Engineer: The target is a ricin B lectin domain-containing protein from Suillus: MSSLSVLALTPFLSSISSESPPLHCATAMQPGIYKFINRQSGTAMDLAKNDNTSVVGSPPCDNDSTQKWEIAPLGAGHTIRNMRTGAHLSVKGLHRNAAIFAGSFPVAWELRTVKVDHENAEMIEIRWPHTQHTFDLAGYGSSAPGTKVQLMDTHISPIDYRCRLWKPIFIQHILHSVLLERVGEDDETSSTTTINAADVPEGGELVLVTTTTSTTRTVVTKIPK

The starting minibinder is: SRPGFIVIARSNGDQGEVIAQYGKKSVTVYFPYLSSDKEERKEEREEMKEWAEDLLEDLIANQ

Computed backbone of the complex, before any changes:
Amino acid sequence: MSSLSVLALTPFLSSISSESPPLHCATAMQPGIYKFINRQSGTAMDLAKNDNTSVVGSPPCDNDSTQKWEIAPLGAGHTIRNMRTGAHLSVKGLHRNAAIFAGSFPVAWELRTVKVDHENAEMIEIRWPHTQHTFDLAGYGSSAPGTKVQLMDTHISPIDYRCRLWKPIFIQHILHSVLLERVGEDDETSSTTTINAADVPEGGELVLVTTTTSTTRTVVTKIPK
Amino acid sequence: SRPGFIVIARSNGDQGEVIAQYGKKSVTVYFPYLSSDKEERKEEREEMKEWAEDLLEDLIANQ
């Protein structure tokens, strides 16, 4: 079934048999750290600092790690994890206006690429897998800081639909931490060094080794190709 | 499980998938296992089944 976006209907029953149908657009998004800019408002998807749970639109700010989201594969979709807190996007229900929140348990979202006009501008929809429930910046994409990000499935005009479209802005590759073998001694002091993916050539592998001198613990970040 | 709901769970390595279905509506939850223990994973699947049913009921009721 290649036509989930074309049909605009609930997907056919996923086979209850031994095979799940593929998500046609699920493979387009590279794992990595992104900002998501709402097509209507120009605001960024942000984790509210006051509660570390609410997901809102905020003026873009390159210095705010709360506006940076890790996209990683899970099942036929992707998890979306906040870089400030490590919390994962989820919902408590699939009702109209259900709030998107950040919590401790990862679940998969369906990220669907949508081409906009002939300029090769690609946007995404973020949906609960195999449903029409998609991320929606409330108030038809209000630019007011703190505007709620929610699930919606209602039919709206093509102009208004921009509030459900997000421009993914790639920031960096996923950082991988590798637990190094502790070099033994009786006293412990530890330090952790994390290398940003931006400091490593594309597709490269970085191994950082720190000798433990009673106190040092090494975290090695590996950049997958 | 709720009358008329079909709910299945399956594993793919360290990940699980639950599908809840009622008529033409369905909910799929993809999740990672928290434990490597077989019996604990059974409990994780049962929790995810219950959640998927709740999500499906909510999806049906709020259309």

Where does it sit?

Analyst: Its third strand lies against target L74, F105–A108 and W128–H130, while its helix covers target F105, W128 and the G93–H95 loop. All structures and substitution effects here are inferred from computed predictions, not measured.

Engineer: What does T28Y/Y30D/M48W do to the binder?

Analyst: Predicted binding is greatly reduced, and the pose changes. In strand 3, Y28 loses the backbone hydrogen bond to target W128, and D30 loses tyrosine's bonds to target A108 and H130. Helix residue W48 adds target P106. The disrupted strand probably outweighs that gain.

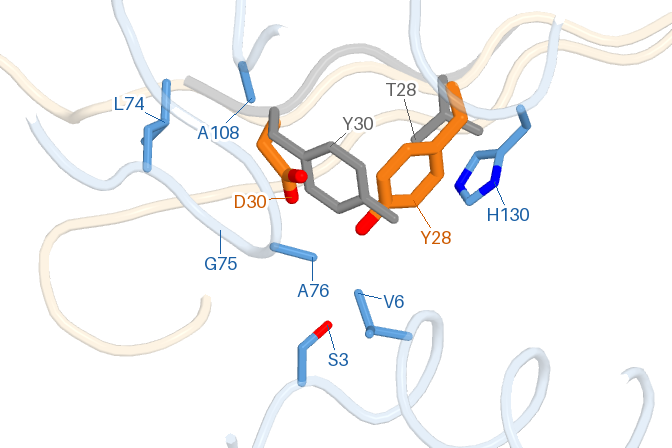
Y30D and T28Y near target A108 and H130, with old side chains gray, new ones orange and target residues blue. Dashes in these pictures mark polar contacts in a single prediction; the text follows the consensus of the predictions, so the two can differ.

Engineer: And R10G/L55R/L59F?

Analyst: It ranks far below the start, with no reliable placement. R10 has no stable contact to lose, but both helix leucines normally meet target L94, so replacing them may spoil a hydrophobic patch.

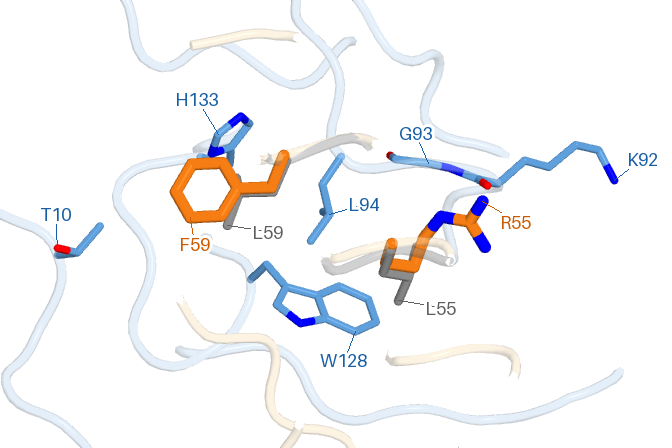
L55R and L59F overlaid on the earlier pose, near target L94 and W128.

Engineer: What about W51F alone?

Analyst: It comes out ahead in the prediction and becomes the running best. This helix position keeps target W128 and gives up V107, while the pose shifts and binder L55 reaches target K92. A single aromatic ring may fit here better than the bulkier indole.

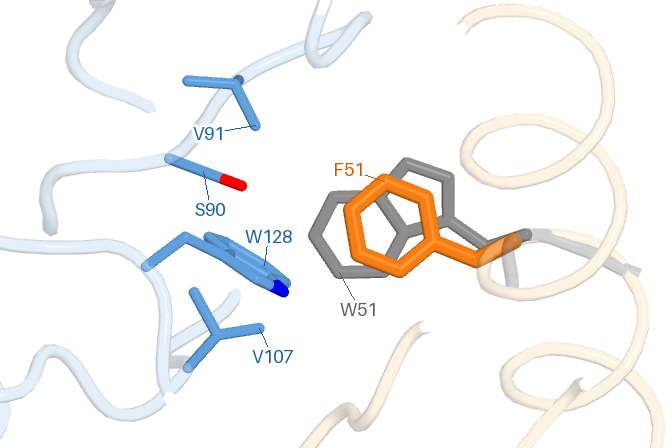
W51F beside target V91, V107 and W128.

Engineer: On that background, N12R/P32A/E44D?

Analyst: Predicted binding is improved, and all three carry forward. R12 forms a salt bridge with target D187, and D44 meets target F105. A32 gains a backbone hydrogen bond with target P106, plausibly because alanine has the amide hydrogen that proline lacks. The binder also shifts, pairing its first strand with target S190–T192. No one substitution can take the credit.

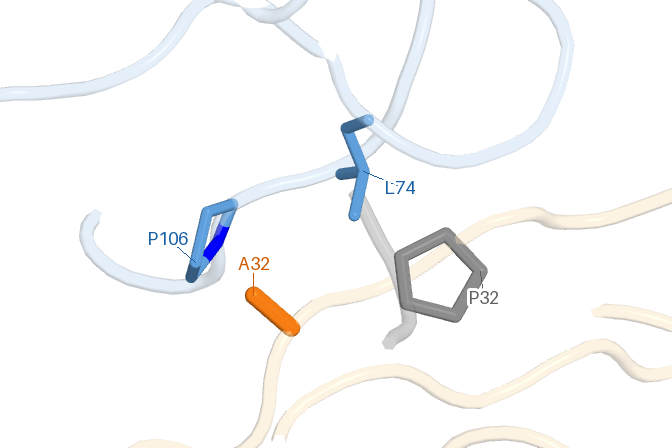
P32A beside target L74 and P106.

Engineer: Then I8T/L34R/R45L?

Analyst: This variant ranks higher and becomes the running best. T8 hydrogen-bonds to target T193. Loop residue R34 bonds to target S104 while retaining F105 and P106, as suits a long side chain with a polar tip. L45 forfeits a salt bridge to target E188. Strand 1 slides, so binder V7, A9 and S11 pair with target T194, T192 and S190.

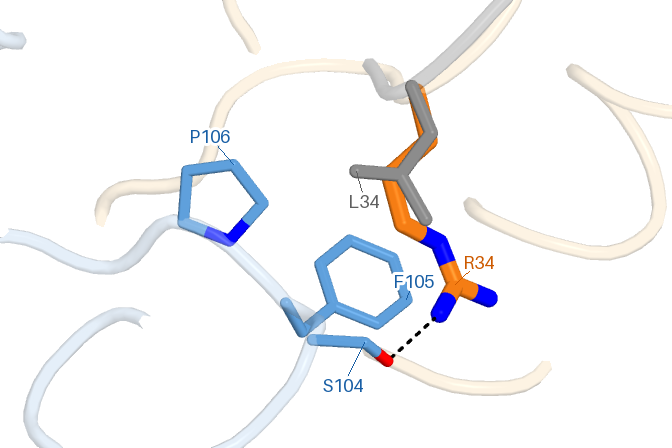
L34R beside target S104, F105 and P106.

Engineer: How does S11A/V27W/L55F fare?

Analyst: It is predicted to be severely damaging, and its position on the target is uncertain. Binder V27 and L55 both rest against target L94 in the running best, so larger rings may crowd that patch, though S11A could contribute.

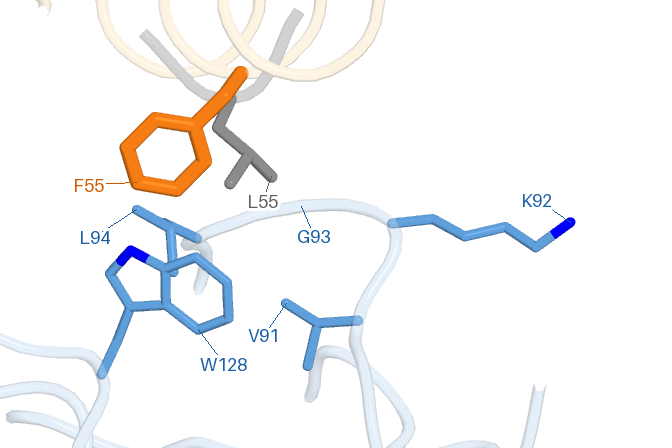
L55F overlaid on the earlier pose, near target G93, L94 and W128.

Engineer: And A9S?

Analyst: Predicted binding is essentially unchanged, so alanine stays. Serine keeps the bond to target T192, which runs through the backbone and needs no particular side chain.

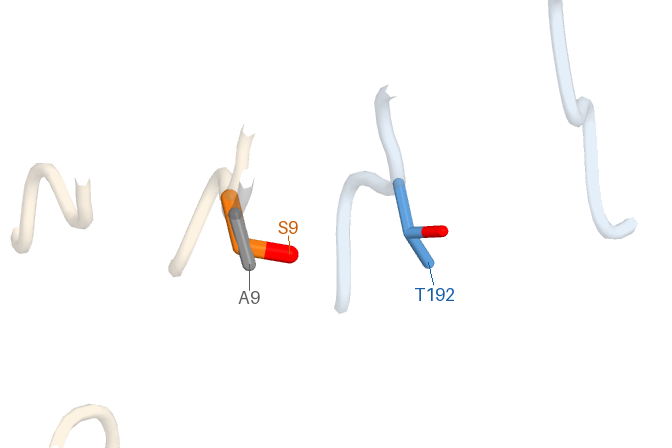
A9S beside target T192.

Engineer: What happens with S11T/V29Y/A32I?

Analyst: It falls far behind the running best in the prediction. T11 and I32 lose their backbone bonds to target S190 and P106, although Y29 adds target V107. Binder Q15 also loses its bond to target G75. Extra bulk may hold the backbones apart.

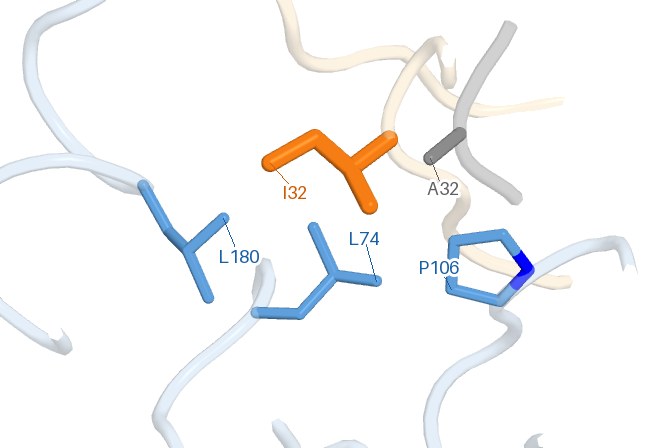
A32I beside target L74 and P106.

Engineer: G13T/L55R/L59R?

Analyst: That is expected to reduce affinity. Loop residue T13 only grazes the target. R55 bonds to the backbone of target K92 but leaves W128, while R59 meets target L94 and T131. Charged groups probably suit this nonpolar patch less well than leucines.

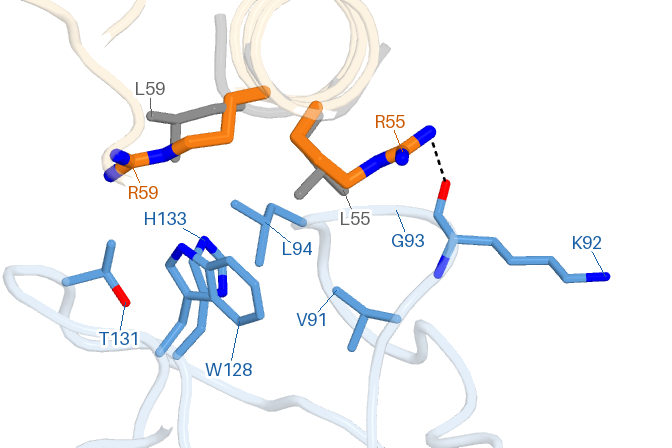
L55R and L59R near target K92, L94, W128 and T131.

Engineer: What about A9L?

Analyst: It ranks about level and is not kept. Leucine merely brushes target S191 and T192, and the backbone bond disappears at no evident cost.

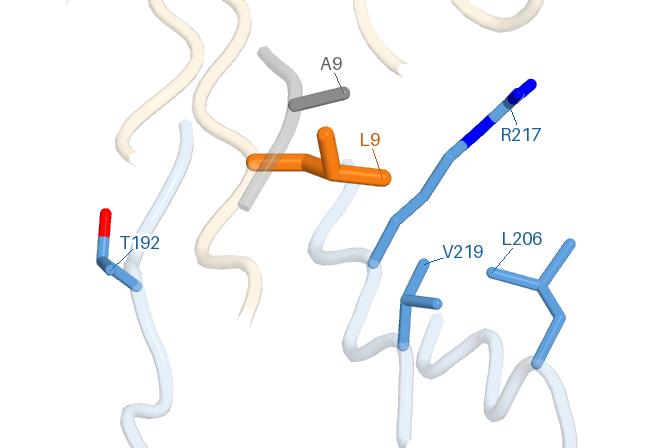
A9L near target T192, L206 and V219.

Engineer: And F5D/D44Y/F51G?

Analyst: Predicted binding is sharply reduced. D5 loses only glancing contacts, and Y44 still meets target F105. G51 removes the ring lying against target V91 and W128, and glycine may also loosen the helix. That is a likely cause, though not an isolated one.

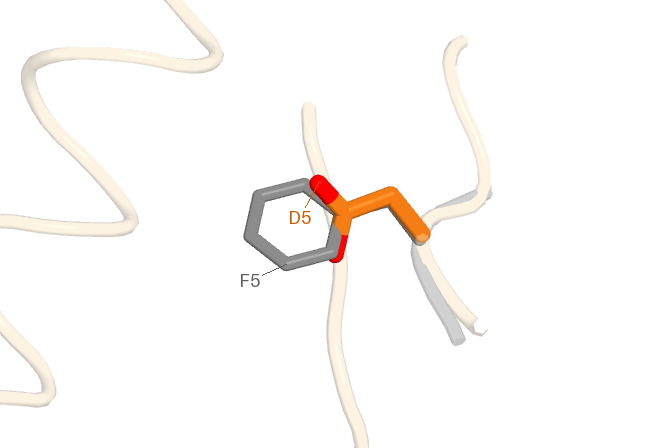
F5D, with no target residue close enough to draw.

Engineer: How about I6L/F51Y/L59W?

Analyst: The set is predicted to be tolerated, without displacing the running best. L6 loses target I195. Y51 keeps target W128 and hydrogen-bonds to S90 and V91, while W59 keeps target L94 and adds T131 and H133. Extra contacts need not bring a net gain.

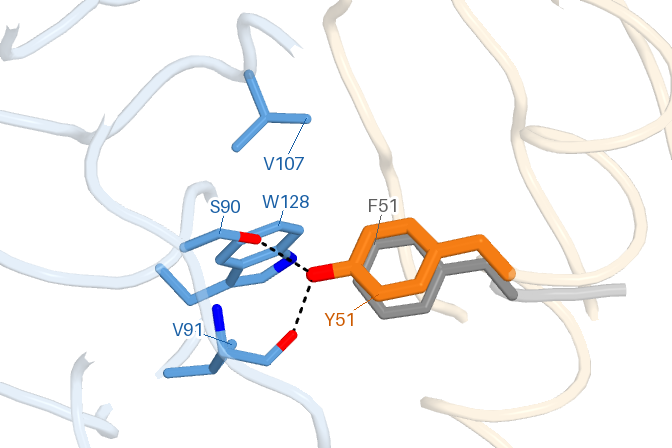
F51Y beside target S90, V91 and W128.

Engineer: What does S1Q do?

Analyst: The ranking hardly moves, so serine stays. Glutamine retains a bond to target N196 and adds T194 and I195, but contacts at a potentially mobile chain end may count for little.

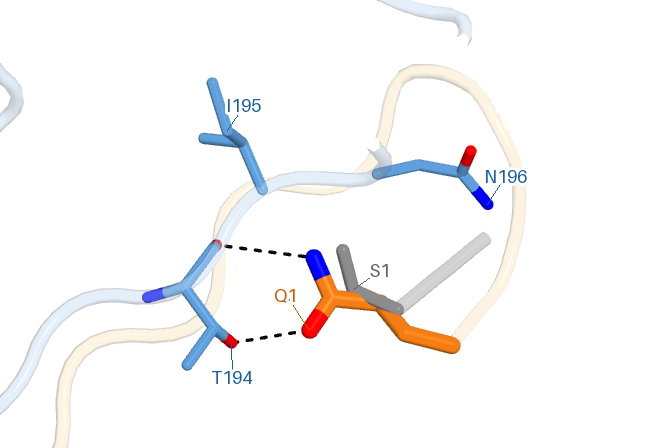
S1Q beside target T194, I195 and N196.

Engineer: And A9R/F31Y/R34D?

Analyst: It ranks lower. Y31 still meets target F105, but R9 loses target T192, and D34 lets go of target S104–P106. Aspartate may be too short and polar to cover that loop as leucine and arginine do, although the pose shifts as well.

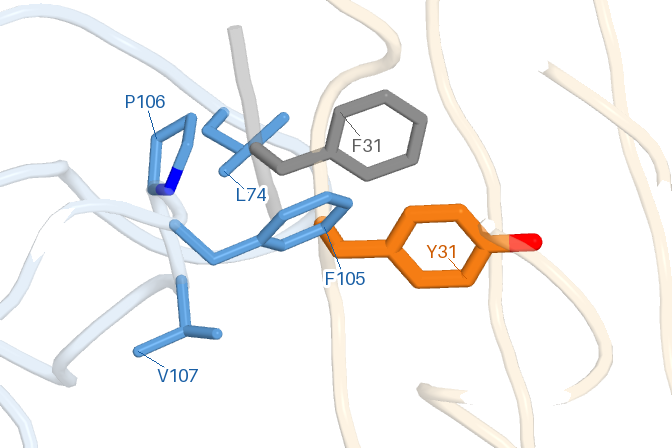
F31Y near target F105, P106 and V107.

Engineer: What about P3K/A9S/Q15E?

Analyst: Predicted binding is about the same, and nothing carries forward. K3 and S9 make no lasting contact, while E15, in strand 2, preserves glutamine's packing against target L74 and its bond to target G75. Their similar shapes may explain that.

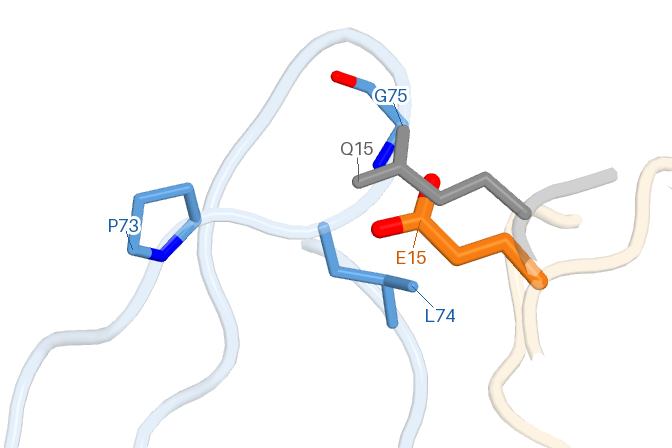
Q15E beside target L74 and G75.

Engineer: And S1D/G13Y/F31L?

Analyst: It comes out behind in the prediction. D1 loses target N196, Y13 gains target T189, and L31 stays on target F105. The pose shifts and strand 1 sheds contacts with target T193–I195, but the contacts don't reveal which substitution is responsible.

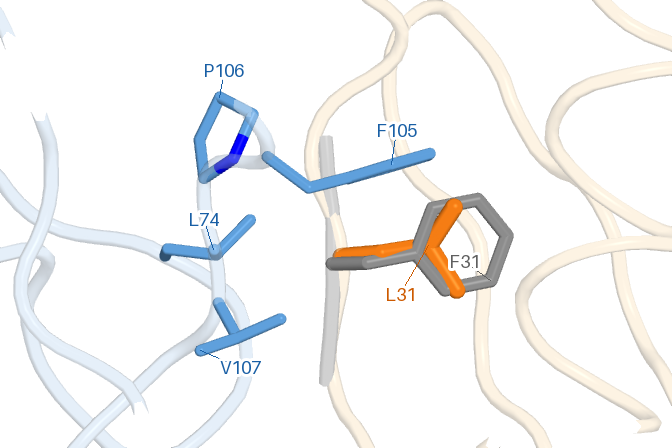
F31L near target F105, P106 and V107.

Engineer: Which design leads overall?

Analyst: The one carrying I8T/N12R/P32A/L34R/E44D/R45L/W51F, with predicted binding greatly improved over the start: SRPGFIVTARSRGDQGEVIAQYGKKSVTVYFAYRSSDKEERKEDLEEMKEFAEDLLEDLIANQ

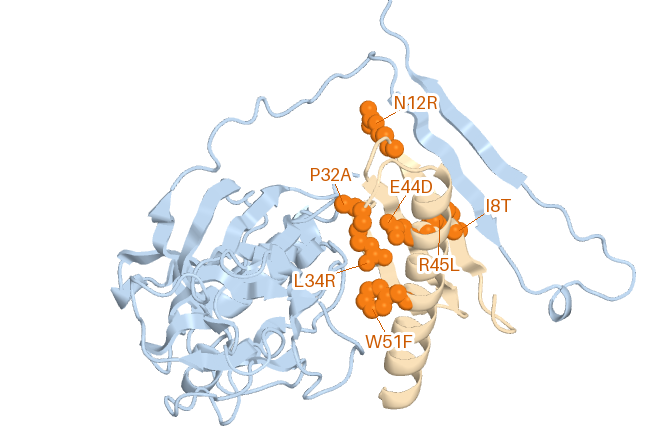
The final complex, with the target pale blue, the binder pale orange and substituted side chains as orange spheres.

Engineer: So what does this target want from a binder?

Analyst: The predictions favor backbone pairing in two places: strand 1 along target S190–T194, and strand 3 against target P106 and A108, with an aromatic Y30 and a small A32. Binder R12 supplies a positive charge for target D187, while F31 and the long R34 cover target F105. On the helix, they favor a single aromatic ring at 51 against target W128, and leucine at 55 with a hydrophobic residue at 59 against target L94.

Variants with aspartate at 30 or 34, isoleucine at 32, glycine at 51, or arginine or phenylalanine at 55 all rank lower. Those choices look best avoided, though each appears only alongside other substitutions.